# A nanobody against a ribosomal protein/NADH dehydrogenase domain

The target is a eukaryotic ribosomal protein/NADH dehydrogenase domain-containing protein.

Target sequence: MASKLALNAAVSELRFVLCQSSPSSAGTREFVSKSYEAIKKANPRLPVLIREAAGAEPSLFVRTAPQGVEKRLSLANLNAADVKKALESLAK

Starting nanobody, numbered sequentially: QVQLVESGGGLVQAGGSLRLSCAASGSFSNIISRGWYRQAPGKQRELVAAIIFEDSLRYADSVKGRFTLSRDNAKNTVYLQMNSLKPEDTAVYYCNVLADRAYWGQGTQVTVSS

All structures and effects here are computed predictions, and real binding may differ.

## The loops facing target L73, E57 and the helix

Design 1 makes the replacement N30E in CDR1, where the asparagine only grazes target L73. The thing to know about N30E is that it leaves the predicted interaction about where it was. The longer glutamate also brushes target S89 and L90, apparently too lightly to matter, and the starting design remains the running best.

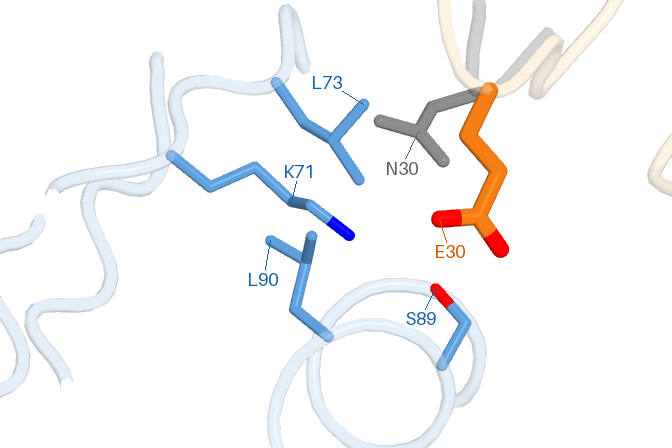
N30E near target K71, L73, S89 and L90, with the old side chain gray, the new one orange and target residues blue. Only one of the repeated predictions is pictured each time, with dashes for its possible hydrogen bonds; a bond that most other predictions lack is treated as absent in the text.

Design 2 is F53W+R101S. In CDR2, F53 rests against the target helix at D82, K85 and A86, while R101 in CDR3 lies against the like-charged target R72. This variant's predicted affinity falls far below that of the running best. The model cannot place it reliably, and either the larger ring or the lost arginine could be responsible.

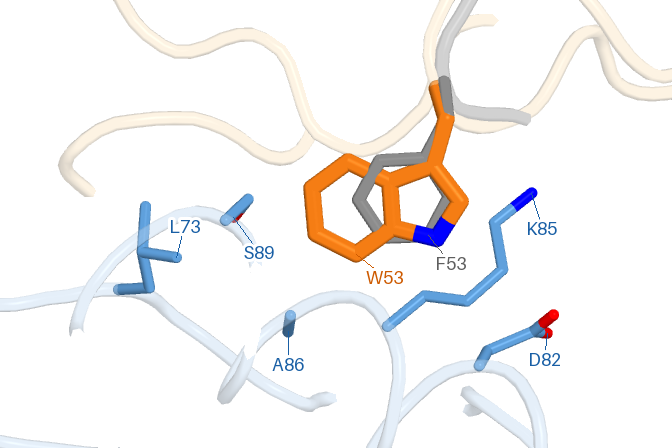
F53W laid onto the earlier pose, beside target L73, D82, K85, A86 and S89.

Design 3 introduces A99F in CDR3, where the alanine forms a backbone-to-backbone hydrogen bond with target S74. The binder bearing A99F is expected to stick less well than the running best. The hydrogen bond survives and the ring finds no target partner, so the contacts do not explain the loss.

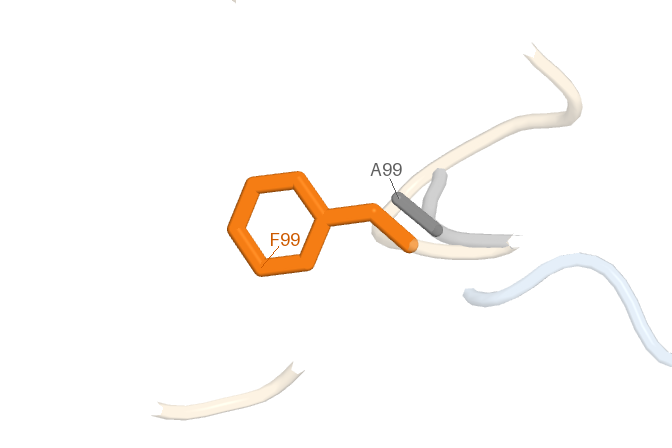
A99F, with no target residue close enough to be drawn.

Design 4 tests A102V, at a CDR3 residue whose backbone hydrogen-bonds to target E57. Per the model, A102V probably lowers affinity sharply. No dependable complex emerges. Valine branches right beside the backbone, which may disturb the loop shape that presents this bond.

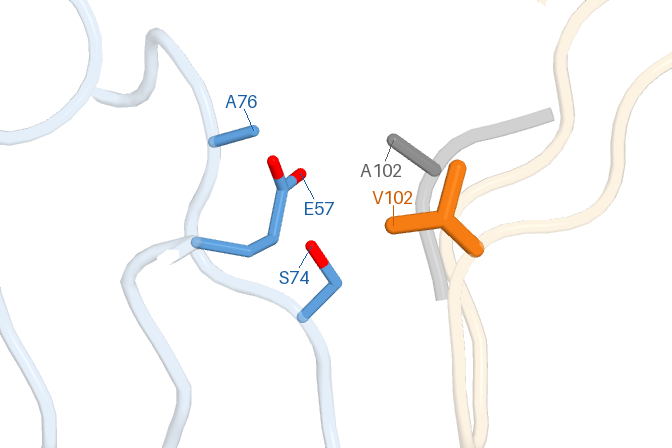
A102V beside target E57, S74 and A76.

Design 5 takes F53W alone, changing the ring that meets target D82, K85 and A86. By itself, F53W greatly weakens the predicted interaction. The binding arrangement is again uncertain, so this replacement is enough to produce a loss like that of design 2. The space against the helix may be too tight for a larger ring.

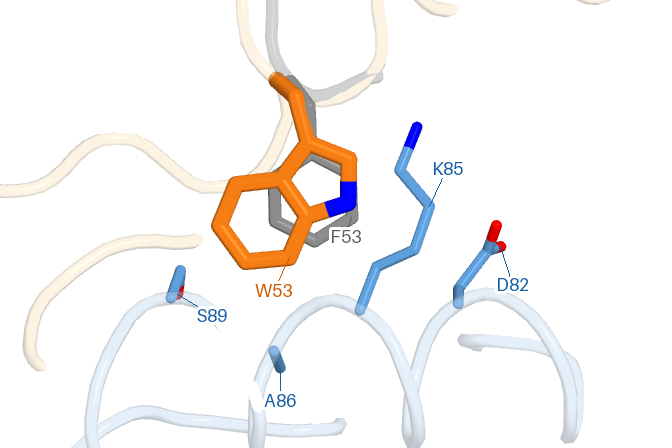
F53W laid onto the earlier pose, beside target D82, K85, A86 and S89.

Design 6 combines I32M+F53W, altering both that helix contact and the CDR1 isoleucine that touches target L73 and L78. For this variant, computed affinity is greatly decreased relative to the running best. No reliable placement is found. Flexible methionine does not make up for the tryptophan, and its own effect remains unknown.

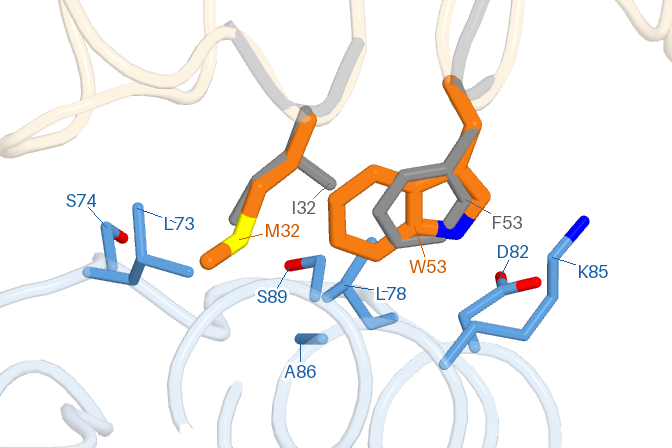
I32M+F53W laid onto the earlier pose, among target L73, S74, L78, D82, K85, A86 and S89.

Design 7 uses N30S to shorten the side chain that grazes target L73. The binder bearing N30S is predicted to hold on about as well as the running best. Serine keeps the same faint contact, suggesting that little depends on this position. The starting design is retained.

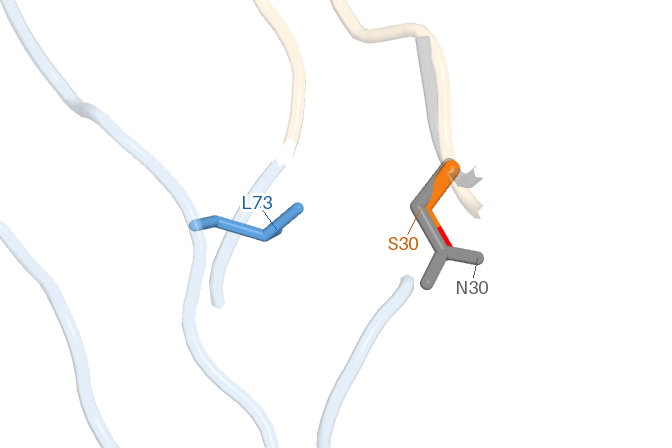
N30S beside target L73.

## The leucine patch and the strand at target S74

Design 8 is I32V, which removes one carbon from the side chain touching target L73 and L78. According to the model, I32V probably boosts affinity. Valine keeps the L73 contact but loses L78. Elsewhere, binder S56 gains a hydrogen bond to target K85, while binder F53 loses contact with target D82 and binder D100 loses its backbone bond to target S74. The smaller hydrophobic group may let the loops settle more comfortably, though these mixed changes offer no clear explanation. I32V is carried forward in the new running best.

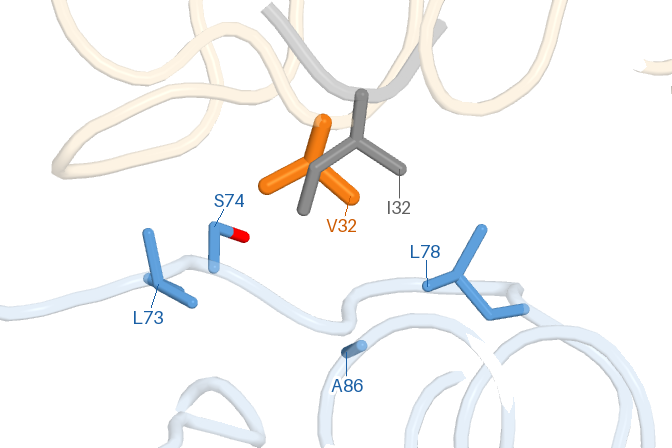
I32V among target L73, S74, L78 and A86.

Design 9 makes L98Q in CDR3, where leucine nestles against target S74, A76 and L78. The thing to know about L98Q here is that it severely weakens the modelled interaction. Glutamine hydrogen-bonds to target S74 and the backbone of A76, but gives up the nonpolar packing. A polar group must shed water to enter an interface, and in this setting its new bonds may not repay that cost.

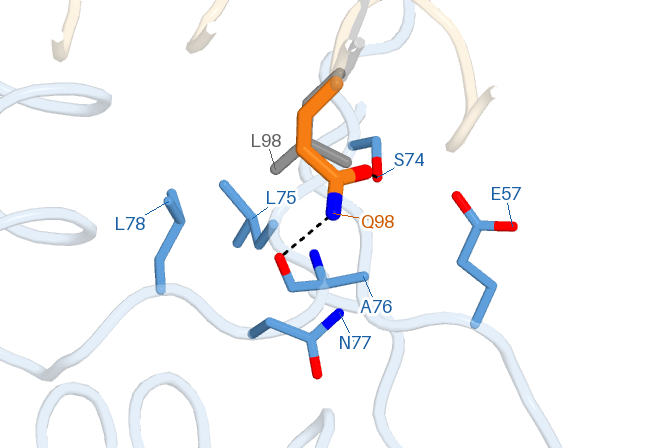
L98Q near target E57, S74, L75, A76, N77 and L78.

Design 10 pairs L98Y+D100R, replacing the same leucine and an aspartate that hydrogen-bonds to the backbone of target R72. Predicted affinity for this variant is far below that of the running best. The binder shifts, with Y98 now against target L73, A86 and S89 and bonded to the A86 backbone. Binder R100 makes a backbone bond with target S74 but brings positive charge close to R72. The bonds from binder S56 to target K85 and binder A102 to target E57 disappear. Bulk, repulsion or both could be the cause.

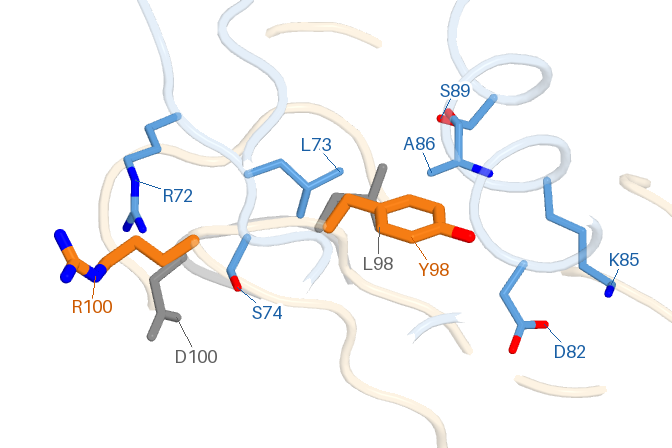
L98Y+D100R, with the old binder laid onto the new pose, near target R72, L73, S74, D82, K85, A86 and S89.

## The helix at target D82 and K85, and the neighbouring loops

Design 11 is R58E+A99S. In CDR2, R58 forms a salt bridge with target D82, and A99 pairs its backbone with target S74. The binder bearing both replacements is expected to stick far worse than the running best. Its position on the target becomes uncertain. Turning an attractive charge pair into two facing acids is a plausible cause, although the serine's share cannot be separated.

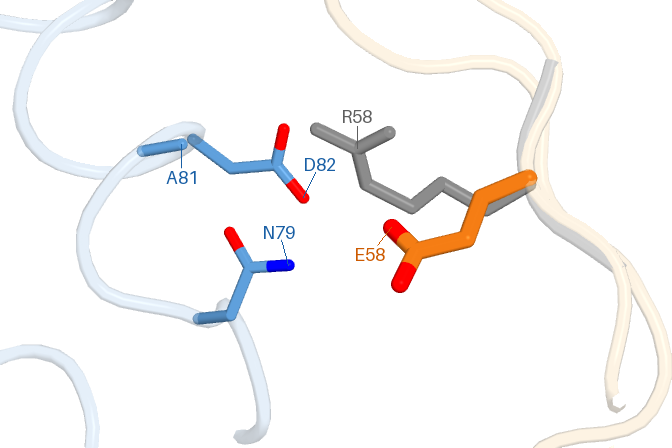
R58E laid onto the earlier pose, beside target N79, A81 and D82.

Design 12 applies D55G to the CDR2 aspartate that, in the running best, forms a salt bridge with target K85. Per the model, D55G probably lowers affinity. Glycine makes no lasting contact with the target. The missing charge pair is the likely reason, and a more flexible loop may add to the cost.

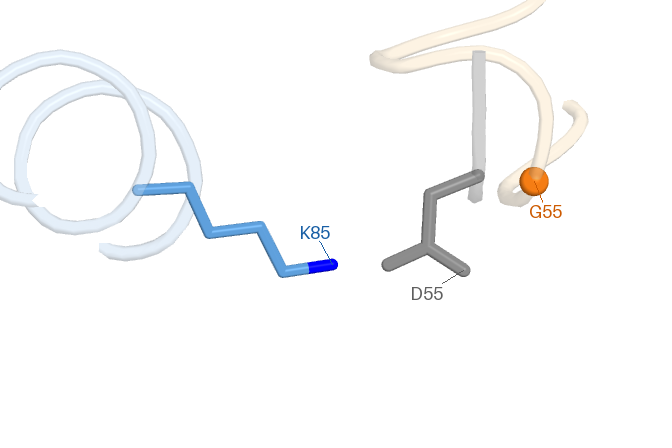
D55G beside target K85.

Design 13 combines I52F+A102Q. In CDR2, I52 touches target D82, while the backbone of A102 bonds to target E57. Together, these replacements strengthen the predicted interaction. F52 lies against target L78, a natural partner for an aromatic ring, and Q102 keeps the E57 bond. Binder F53 regains target D82 and binder D100 regains its backbone bond with target S74, while binder S56 loses its bond to target K85. Improved hydrophobic packing may explain the gain, but neither replacement is tested alone. Unlike valine, glutamine is unbranched next to the backbone, which may be why position 102 accepts it. Both replacements join I32V in the running best.

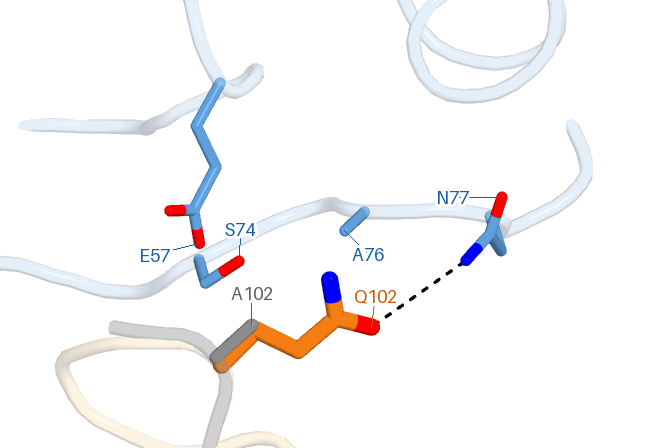
A102Q beside target E57, S74, A76 and N77.

Design 14 makes F53Y, adding a hydroxyl to the ring that meets target D82, K85 and A86. This variant shows a steep drop in computed affinity relative to the running best. As with tryptophan, the model finds no trustworthy complex. Both rings are larger than phenylalanine and carry a polar group, so the site seems to favor a compact, wholly nonpolar ring.

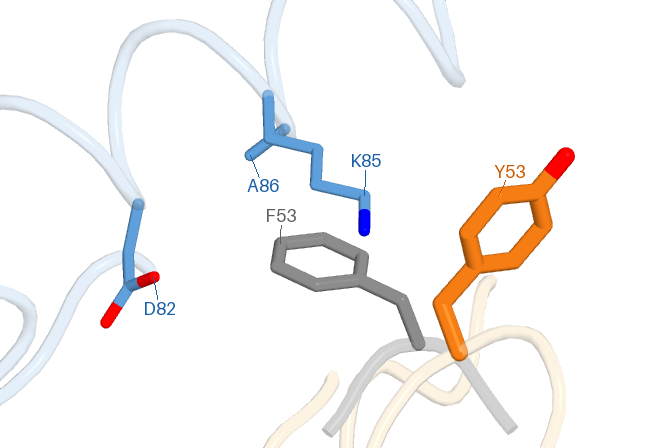
F53Y laid onto the earlier pose, beside target D82, K85 and A86.

## The rim and the loop at target A76

Design 15 is N30E+L98Q. In the running best, N30 skims target L73 and L90, and L98 lies along target S74, L75, A76 and L78. The binder bearing this pair is predicted to stick about as well as the running best. E30 hydrogen-bonds to target S89 and leans on L90, while Q98 bonds to target S74 and the backbones of S74 and A76. Binder D55 loses its salt bridge with target K85, binder R58 approaches that like-charged lysine, and binder Q102 loses its bond to target E57.

The contrast with design 9 suggests that the cost of glutamine depends on its surroundings. Either E30 or the inherited I52F+A102Q could be cushioning it. The pair is not carried forward.

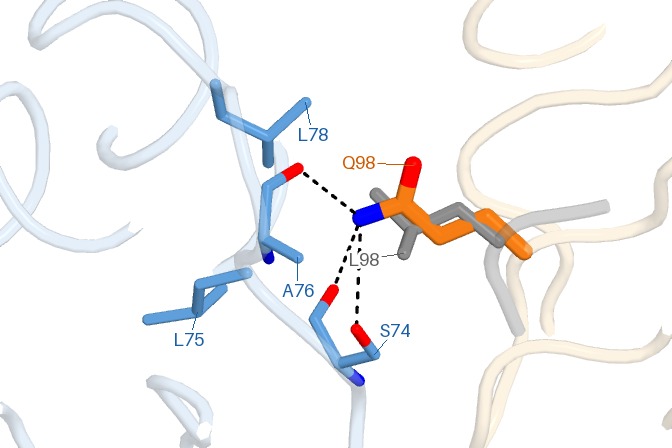
L98Q beside target S74, L75, A76 and L78.

Design 16 places S56I in CDR2, where serine now makes only glancing contact with target K85. In the model, S56I probably reduces affinity by a large margin. The binder docks differently, with I56 just reaching target R29 and S33. A branched hydrophobic group may suit this polar edge poorly, though local contacts do not explain the move.

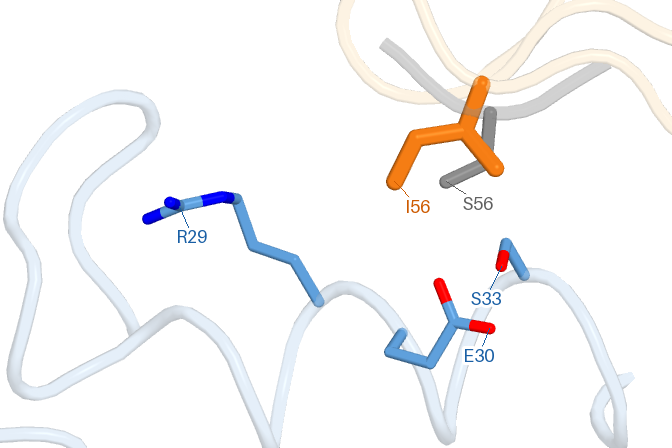
S56I, with the old binder laid onto the new pose, near target R29, E30 and S33.

Design 17 applies N30E alone to the running best, replacing the asparagine that skims target L73 and L90. Here N30E leaves the predicted interaction essentially unchanged. Glutamate rests against target L73 and hydrogen-bonds to S89, but a bond at the rim competes with water and probably adds little. The replacement is not kept.

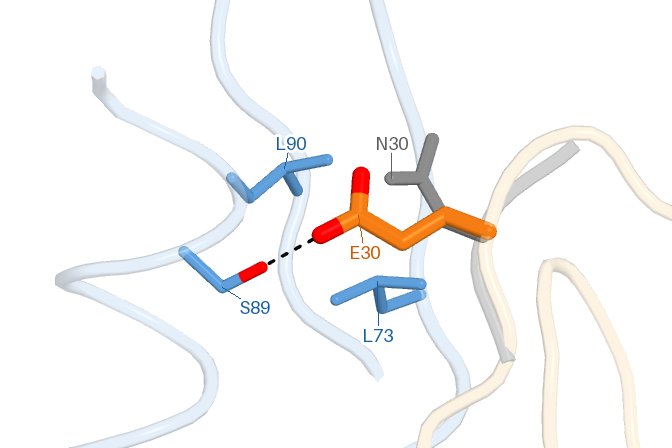
N30E beside target L73, S89 and L90.

## What this target wants from a binder

The best design overall is design 13, carrying I32V+I52F+A102Q. It is predicted to bind far better than the starting nanobody, with a confidently modelled interface.

Final sequence: QVQLVESGGGLVQAGGSLRLSCAASGSFSNIVSRGWYRQAPGKQRELVAAIFFEDSLRYADSVKGRFTLSRDNAKNTVYLQMNSLKPEDTAVYYCNVLADRQYWGQGTQVTVSS

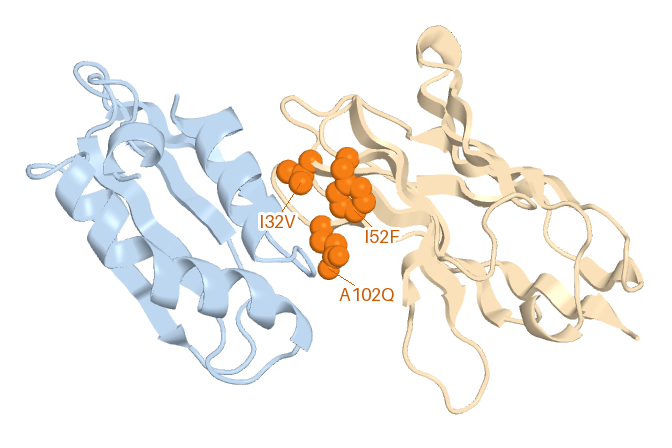
The final complex, with the target pale blue, the binder pale orange and side chains that differ from the start as orange spheres.

The predictions favor hydrophobic side chains around target L73 and L78. Binder V32 touches both in the final design, F52 meets L78, and L98 covers the stretch from S74 to L78. Leucine is the safer choice at 98, since glutamine is tolerated in only one setting.

On the target helix, they favor phenylalanine at binder position 53, flanked by complementary charges: binder D55 for target K85, and binder R58 for target D82. Along the target strand, binder A99 and D100 hydrogen-bond to the backbone at S74 and R72, while the backbone of binder Q102 bonds to target E57. Position 99 does better with alanine than phenylalanine, and position 102 accepts alanine or glutamine. Binder position 30 accepts all the polar residues tried, with no clear gain from its extra contacts.

The replacements to avoid, by these predictions, are tryptophan or tyrosine at 53, glycine at 55, isoleucine at 56 and valine at 102. Charge reversals at 58 and 100 also look risky, although each is seen only alongside another replacement.